Edits to a minibinder against an archaeal [Fe-S]-binding protein

The target was an [Fe-S]-binding protein from Archaea.

Target sequence: MAKRLAILDANRCVGCQLCMLACSERLGFAGLNKSAIRVVSTGGVERGFTIIVCRACSDPPCARACPEDALRIREGGGVILIPDRCNGCGHCVEACDLGAIRLDEETQKPIVCVYCGYCADFCPHGVIALQEVGR

Starting binder sequence: QETERKFMRDLMKEIKELHIFYFENKGKISSEELESKMMERAKKLKKKYKDNEKKFKSFLRKLLEEFEEESINSYHSYHILSLLYYLLNQ

Backbone model:
Amino acid sequence: MAKRLAILDANRCVGCQLCMLACSERLGFAGLNKSAIRVVSTGGVERGFTIIVCRACSDPPCARACPEDALRIREGGGVILIPDRCNGCGHCVEACDLGAIRLDEETQKPIVCVYCGYCADFCPHGVIALQEVGR
Amino acid sequence: QETERKFMRDLMKEIKELHIFYFENKGKISSEELESKMMERAKKLKKKYKDNEKKFKSFLRKLLEEFEEESINSYHSYHILSLLYYLLNQ
Repeated sequence: MAKRLAILDANRCVGCQLCMLACSERLGFAGLNKSAIRVVSTGGVERGFTIIVCRACSDPPCARACPEDALRIREGGGVILIPDRCNGCGHCVEACDLGAIRLDEETQKPIVCVYCGYCADFCPHGVIALQEVGR
Repeated sequence: QETERKFMRDLMKEIKELHIFYFENKGKISSEELESKMMERAKKLKKKYKDNEKKFKSFLRKLLEEFEEESINSYHSYHILSLLYYLLNQ
């Protein structure tokens, strides 16, 4: 069945950035800026980190915002990028309420989670996991 | 290309294991003993990656640059990476 990233316990995140490196590595590499998952400091010593990743929406606003139908709705939730259709307009970036989509600086196409769970394999503290889309 | 990806993947696994070790022992042994054990593990990694030291340094530098503007005591990962980087510059 369809799976997506779940944030199990954000308080265990230590900001090591291994999840972002793993996601970028599956795309060839390019440091941290090709990652579909992001870890952001929330400021101050007591706030820790925020993890931004696609939640596989059942009615994804990013797909609705795409004028070229380049984001196909995935059965079970989320979207799949069809790169040849994308014109680089960035409407999907603005449409995602979570901020989980950014444009790749080189291609001008969205960096979209592919629901592989590779990032979770590198989390040392079980902060994230690939889980079936719940009911 | 493939060897570069394998190298990065192997380093990511090593850094993951180092984080697990640090947090499994933090608060269970003294800070001095933990630091000593972390140093011991870091030296083993330096030896293991001796022939790729330049790539290892570059990898760590990239990660540390992301932390340097936001270094706070609560960032234990920064400490772990700094220890590794320090040893590579010895």

Every structure and outcome described here was predicted by computation, and none was measured.

The first candidate made two edits to the starting binder, which served as the initial working design: Y75R and Y86A, both in helix 4. Neither tyrosine had a stable contact with the target. Predicted affinity was essentially unchanged, and the edits were not kept. R75 only grazed target V45 and A86 made no lasting contact, suggesting that neither tyrosine contributed much.

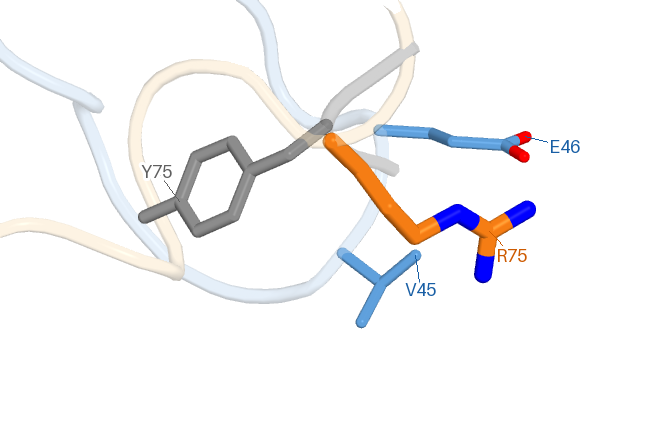
Y75R near target V45 and E46, with the old side chain in gray, the new one in orange and target residues in blue. Only one of the repeated predictions is pictured each time, with dashes for its possible hydrogen bonds; only those that persist from model to model count as bonds in the text.

R5N and M12Y altered helix 1. Binder R5 had formed a salt bridge and a hydrogen bond with target E25, while M12 had rested against target L18, L21, A22, E25 and F122. The calculation disfavored the pair, which was dropped. No reliable bound arrangement emerged. Loss of the charge pairing or crowding by the rigid tyrosine could each have been responsible.

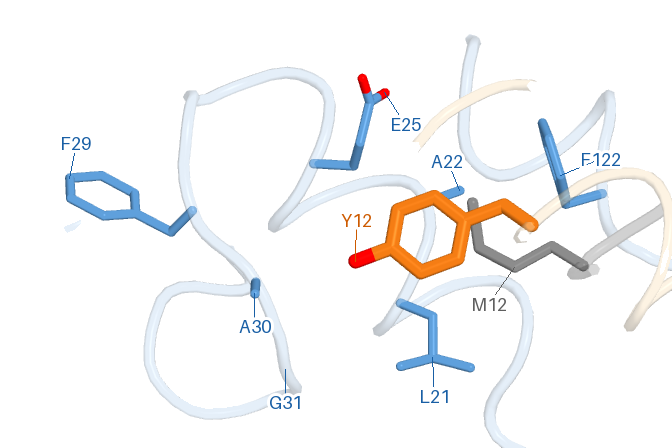
M12Y with target L21, A22, E25, F29, A30, G31 and F122.

The next candidate combined E70Y in helix 3 with Y75F in helix 4. Binder E70 had only brushed target S41, and Y75 had no stable contact. The predicted effect was positive, and this became the working design. Y70 held no consistent contact and F75 merely approached target V45, so the contacts did not explain the gain.

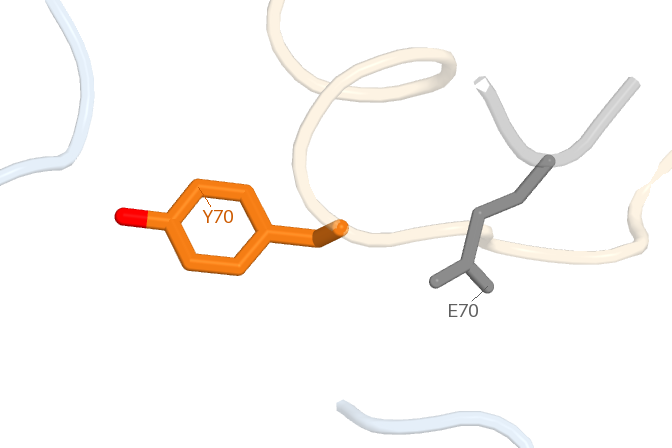
The site of E70Y, with no target residue near enough to be drawn.

D10S changed a helix 1 residue with no regular target contact, and accompanied E66Y in helix 3, where the glutamate had lain against target L32. This candidate was computed to be favorable, and both edits were carried forward. Y66 packed against target G31 and L32 and hydrogen-bonded to the backbone of A30, while S10 remained unengaged. A ring tipped with a hydroxyl plausibly suited this loop, where glycine leaves the backbone accessible.

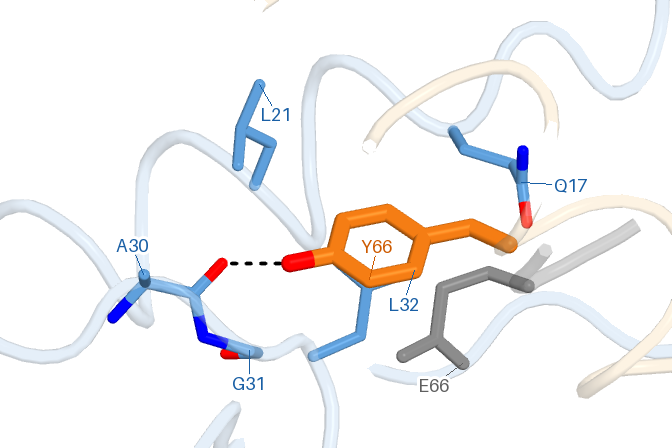
E66Y with target Q17, L21, A30, G31 and L32.

K16R and F23Y both fell in helix 1. Binder K16 had hydrogen-bonded to the backbone of target D121 and lain along F122 and P124, and binder F23 had touched target V14 and H125. Predicted affinity fell, so the working design stood. Both new residues kept the packing, but R16 lacked the hydrogen bond. The broader arginine tip may have fitted that backbone site less well, although the added hydroxyl at 23 could also have carried a cost.

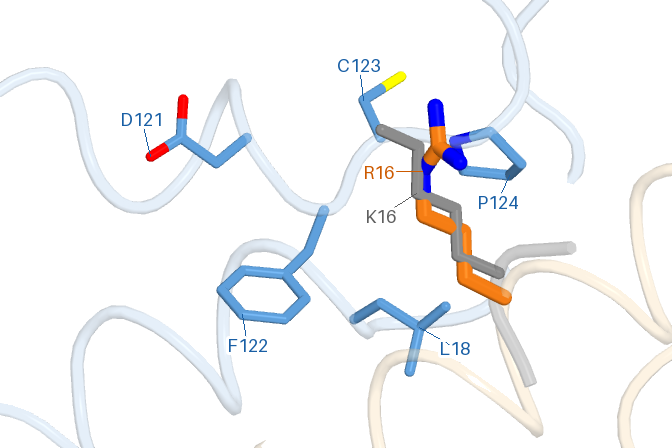
K16R with target L18, D121, F122, C123 and P124.

M12F in helix 1 was paired with F67L in helix 3. The methionine had contacted target L21, A22, E25 and F122, and the phenylalanine had covered target Q17. The calculation strongly disfavored this candidate, and it was set aside. The binder could not be placed with confidence. Both edits preserved nonpolar character, which suggested that shape mattered at one or both sites.

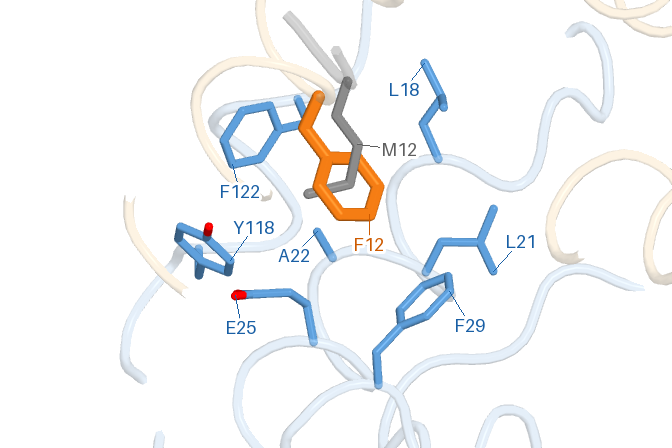
M12F with target L18, L21, A22, E25, F29, Y118 and F122.

Y66E and F75Y restored two starting residues. Binder Y66 had engaged target A30, G31 and L32; F75, in the working design, lay against target V45 and hydrogen-bonded to E46 through its own backbone. The predicted effect was negative, and neither reversal was kept. Y75 retained those contacts, whereas E66 touched target Q17 and L32 without the bond to A30. Binder Y70 also lost a hydrogen bond it had acquired to the backbone of target N33. Position 66 seemed the likelier cause.

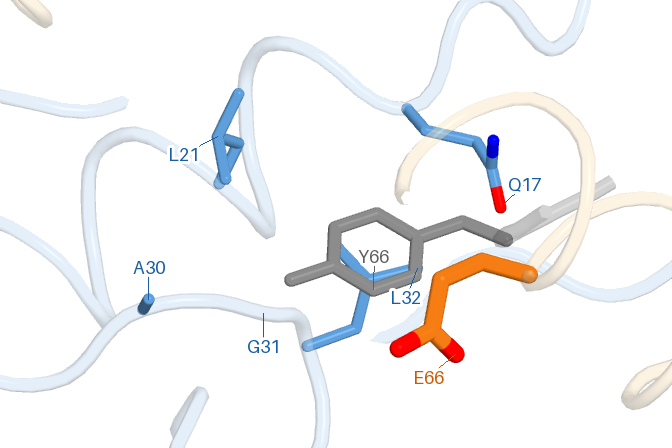
Y66E with target Q17, L21, A30, G31 and L32.

Another candidate carried I72D, in the loop before helix 4, and F75I. Binder I72 had nestled against target G15, Q17 and F49, and F75 had met V45 and E46. The pair was computed to be highly unfavorable and was discarded. Neither replacement held a contact, and neighboring binder residues F67, Y70 and S74 lost interactions too. A charge in place of the nonpolar I72 may have unseated the loop, though F75I could have contributed.

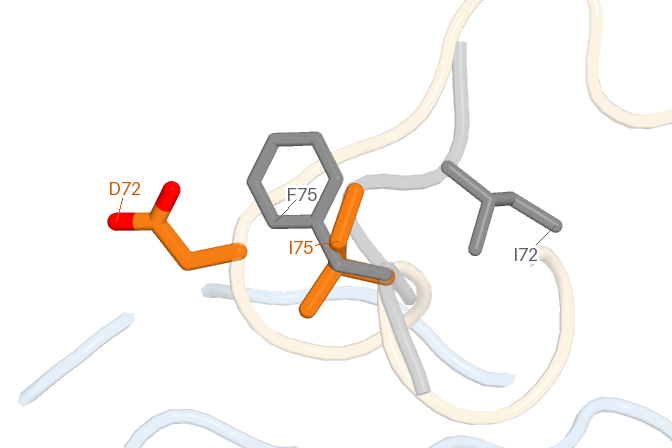
The sites of I72D and F75I, with no target residue near enough to be drawn.

H19Y in helix 1 came with L34I in helix 2. The histidine had touched target C16 and P124, and the leucine had no stable contact. Predicted affinity rose sharply, making this the working design. Y19 kept both contacts and also reached target L18, while I34 stayed unengaged. Binder S74 and S77 gained hydrogen bonds to the backbone of target G15 and V14, respectively, although I72 left F49. The larger ring probably filled a mostly nonpolar site more completely, but its effect was not separated from that of L34I.

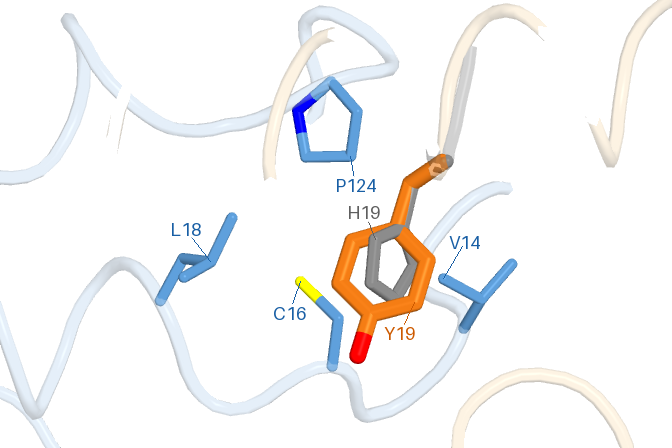
H19Y with target V14, C16, L18 and P124.

K55E and Y66D both lay in helix 3. Binder K55 had no regular contact, while Y66 by then packed against target G31 and L32 and hydrogen-bonded to the G31 backbone. The predicted effect was strongly negative, and the edits were dropped. D66 touched only G31, E55 remained unengaged, and the binder shifted, with its F23 leaving target V14 and its F59 leaving L21. The short, charged aspartate probably could not cover the loop as the ring had.

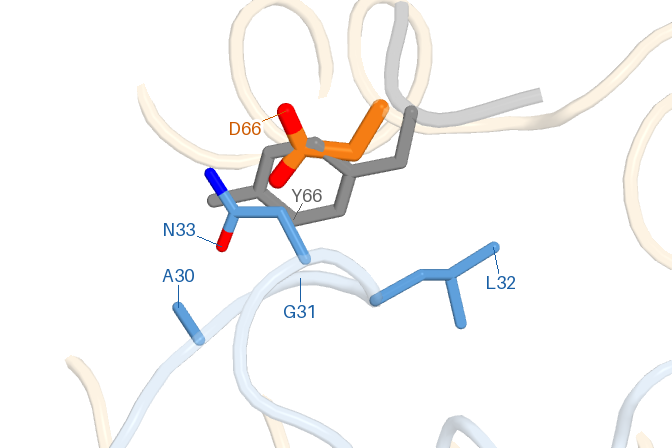
Y66D with target A30, G31, L32 and N33.

Y66D was then combined with its helix 3 neighbor F67Y, replacing the rings that had lain on target G31 and L32 and on Q17, respectively. The calculation disfavored this by a wide margin, leaving the working design in place. D66 hydrogen-bonded to the backbone of target L32 and N33, and Y67 to that of C16. However, binder I15, K16 and F23 lost packing against target L18, P124 and V14. The new polar contacts apparently did not compensate for a poorer seating of helix 1.

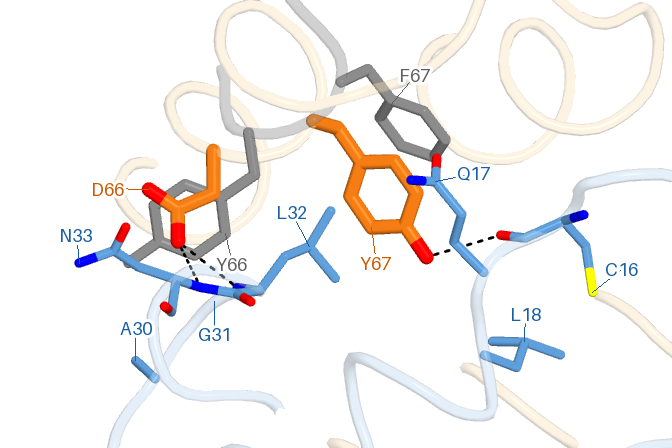
Y66D and F67Y with target C16, Q17, L18, A30, G31, L32 and N33.

M12I and K16W changed successive turns of helix 1. Both original residues had touched target F122, with M12 also reaching L21, A22 and E25, and K16 reaching D121 and P124. Predicted affinity fell steeply, and the candidate was not retained. No dependable complex was obtained. Branched isoleucine and bulky tryptophan may have been unable to follow a surface that slender, flexible side chains had fitted.

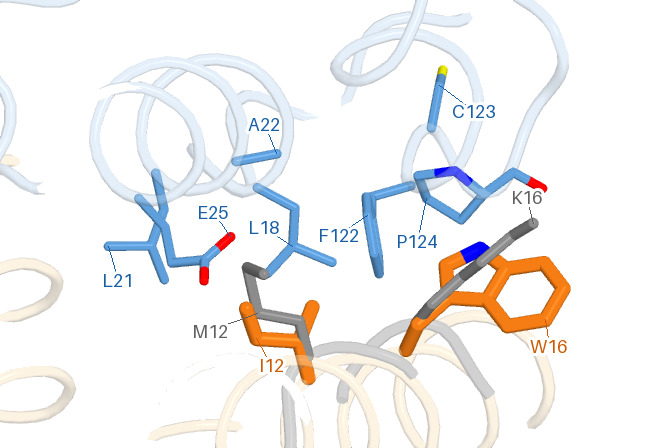
K16W and M12I, overlaid on the working design's pose, with target L18, L21, A22, E25, F122, C123 and P124.

M12R accompanied I20T, also in helix 1. The methionine had occupied the patch around target L21 and F122, and the isoleucine had leaned on target P124. These edits were computed to be very unfavorable and were abandoned. The binding position was again uncertain. Both put polar groups on largely nonpolar surfaces, a likely penalty despite the nearby target E25. Since every replacement of M12 had failed, shape as well as polarity seemed important there, though each had come with another interface edit.

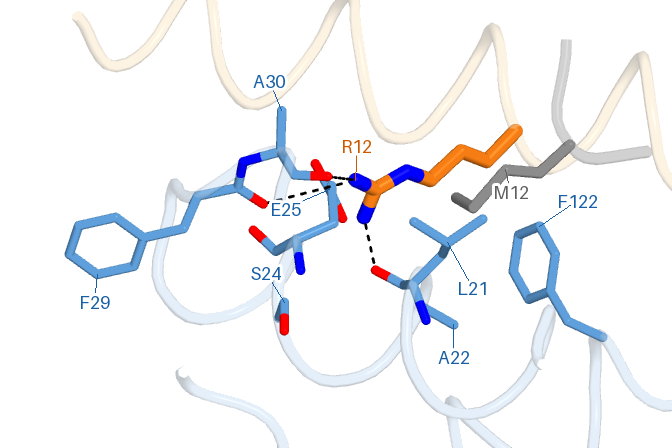
M12R with target L21, A22, S24, E25, F29, A30 and F122.

F67Q in helix 3 was tested with F75Y in helix 4. Binder F67 had packed against target Q17, and the backbone of F75 had bonded to target E46. The candidate was heavily disfavored by the calculation and was not adopted. Q67 replaced the packing with a hydrogen bond from its backbone to Q17, Y75 had no stable contact, and binder Y70 lost its hold on target L32 and N33. Removing the flat ring over Q17 may have loosened this part of helix 3.

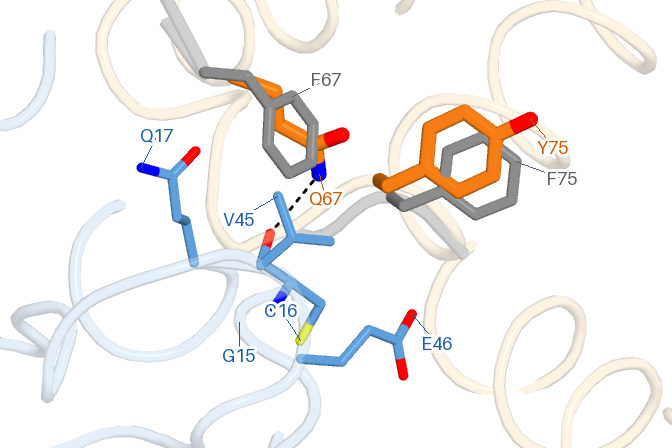
F67Q and F75Y with target G15, C16, Q17, V45 and E46.

Y66L in helix 3 was joined by S77Y in helix 4. Binder Y66 had engaged target G31 and L32, and S77 had touched target C16 and hydrogen-bonded to the V14 backbone. A large fall in predicted affinity ruled the pair out. L66 retained only L32. Y77 packed against V14 and bonded to target H125, but the backbone bond was gone and binder Y19 left target P124. Leucine probably covered too little of its loop, and tyrosine may have crowded the serine's site.

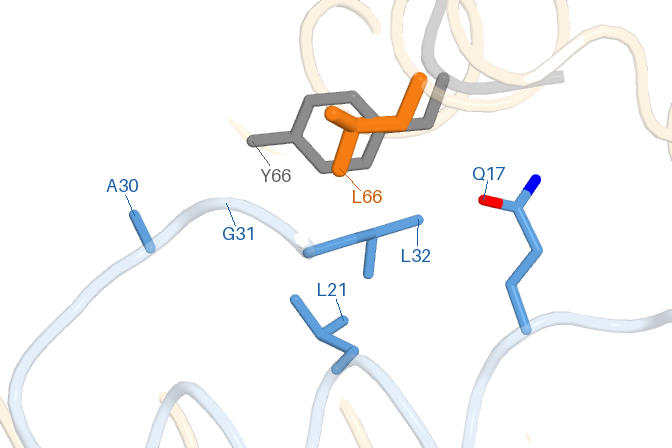
Y66L with target Q17, L21, A30, G31 and L32.

L60V changed a helix 3 residue without a stable target contact, alongside F75Y at the position whose backbone bonded to target E46. The predicted effect was roughly neutral, and the working design stayed as it was. V60 remained unengaged, while Y75 lay against target V45 without the E46 bond. Position 75 thus appeared to accept either ring, pointing to the partner edits in the earlier losses involving F75Y.

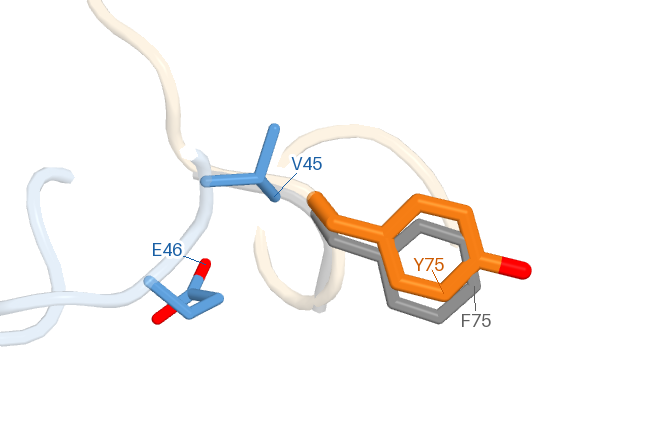
F75Y with target V45 and E46.

Y66E and F75Y were tried together again, now with Y19 and I34 present. The original residues had engaged target G31 and L32, and target E46, respectively. This time the combination was computed to be strongly unfavorable, and it was again dropped. E66 touched G31 and bonded to the backbone of target N33, and Y75 met V45. The binder shifted, losing contacts from its I15, K16 and F59. Given the apparent tolerance at 75, loss of the Y66 ring was the probable cause.

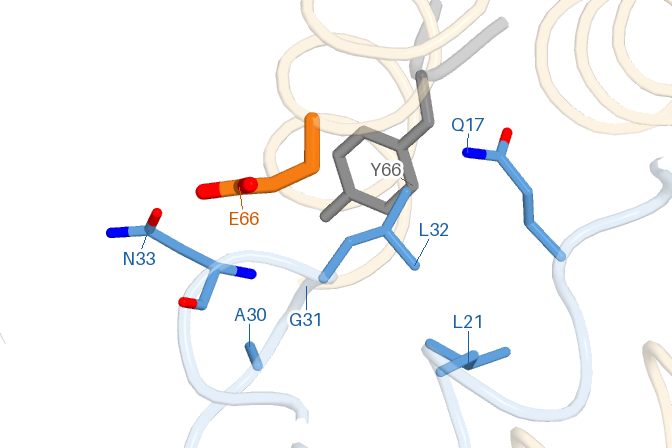
Y66E with target Q17, L21, A30, G31, L32 and N33.

I15V in helix 1 was paired with L63I in helix 3. Binder I15 had rested on target L18, and L63 had packed against target Q17 and bonded to it through its backbone. The predicted effect was markedly negative, so neither edit was kept. V15 scarcely reached L18, I63 lay against target L21 instead of Q17, and the binder moved. Even a slightly shorter chain or a relocated branch seemed enough to disturb the fit.

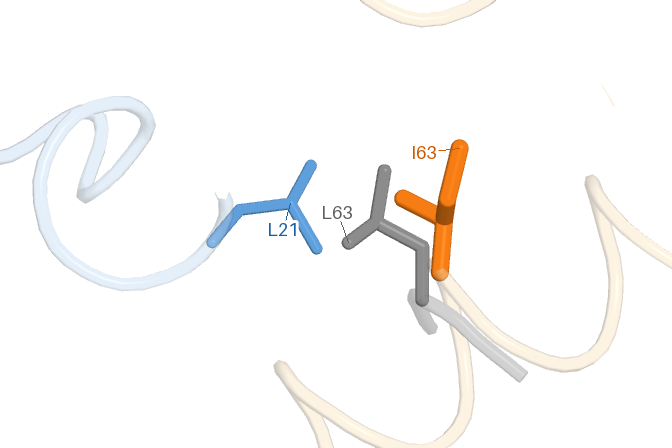
L63I with target L21.

The best design overall was the one formed by adding H19Y and L34I, and it also carried D10S, E66Y, E70Y and Y75F. The calculation favored it greatly over the start, and its interface was predicted with confidence.

Final binder sequence: QETERKFMRSLMKEIKELYIFYFENKGKISSEEIESKMMERAKKLKKKYKDNEKKFKSFLRKLLEYFEEYSINSFHSYHILSLLYYLLNQ

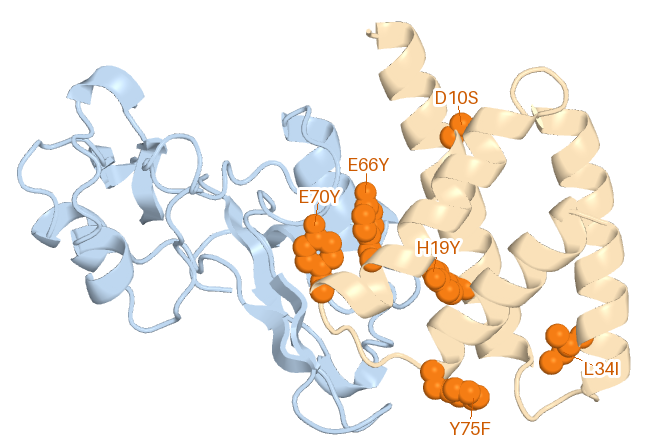
The final complex, with the target in pale blue, the binder in pale orange and side chains that differ from the start as orange spheres.

Because edits came in pairs, preferences at single positions remained inferences. In binder helix 1, the predictions favored flexible, nonpolar M12 against target L21, A22 and F122, I15 against L18, and slender K16 reaching the D121 backbone. Beyond these, Y19 covered target C16, L18 and P124, flanked by nonpolar binder I20 and F23.

In helix 3, they favored L63 and aromatic F67 against target Q17, with tyrosines at binder positions 66 and 70 both packing on and hydrogen-bonding to the target loop from G31 to N33. Further along, they favored nonpolar I72 against target G15 and Q17, and small serines at 74 and 77 bonding to the backbone of target G15 and V14. Position 75 accepted phenylalanine or tyrosine.

The predictions disfavored candidates that replaced M12, put acidic residues at 66 or 72, removed the rings at 66 or 67, or added bulk at 16 or 77. New hydrogen bonds did not make up for lost packing in the computed complexes.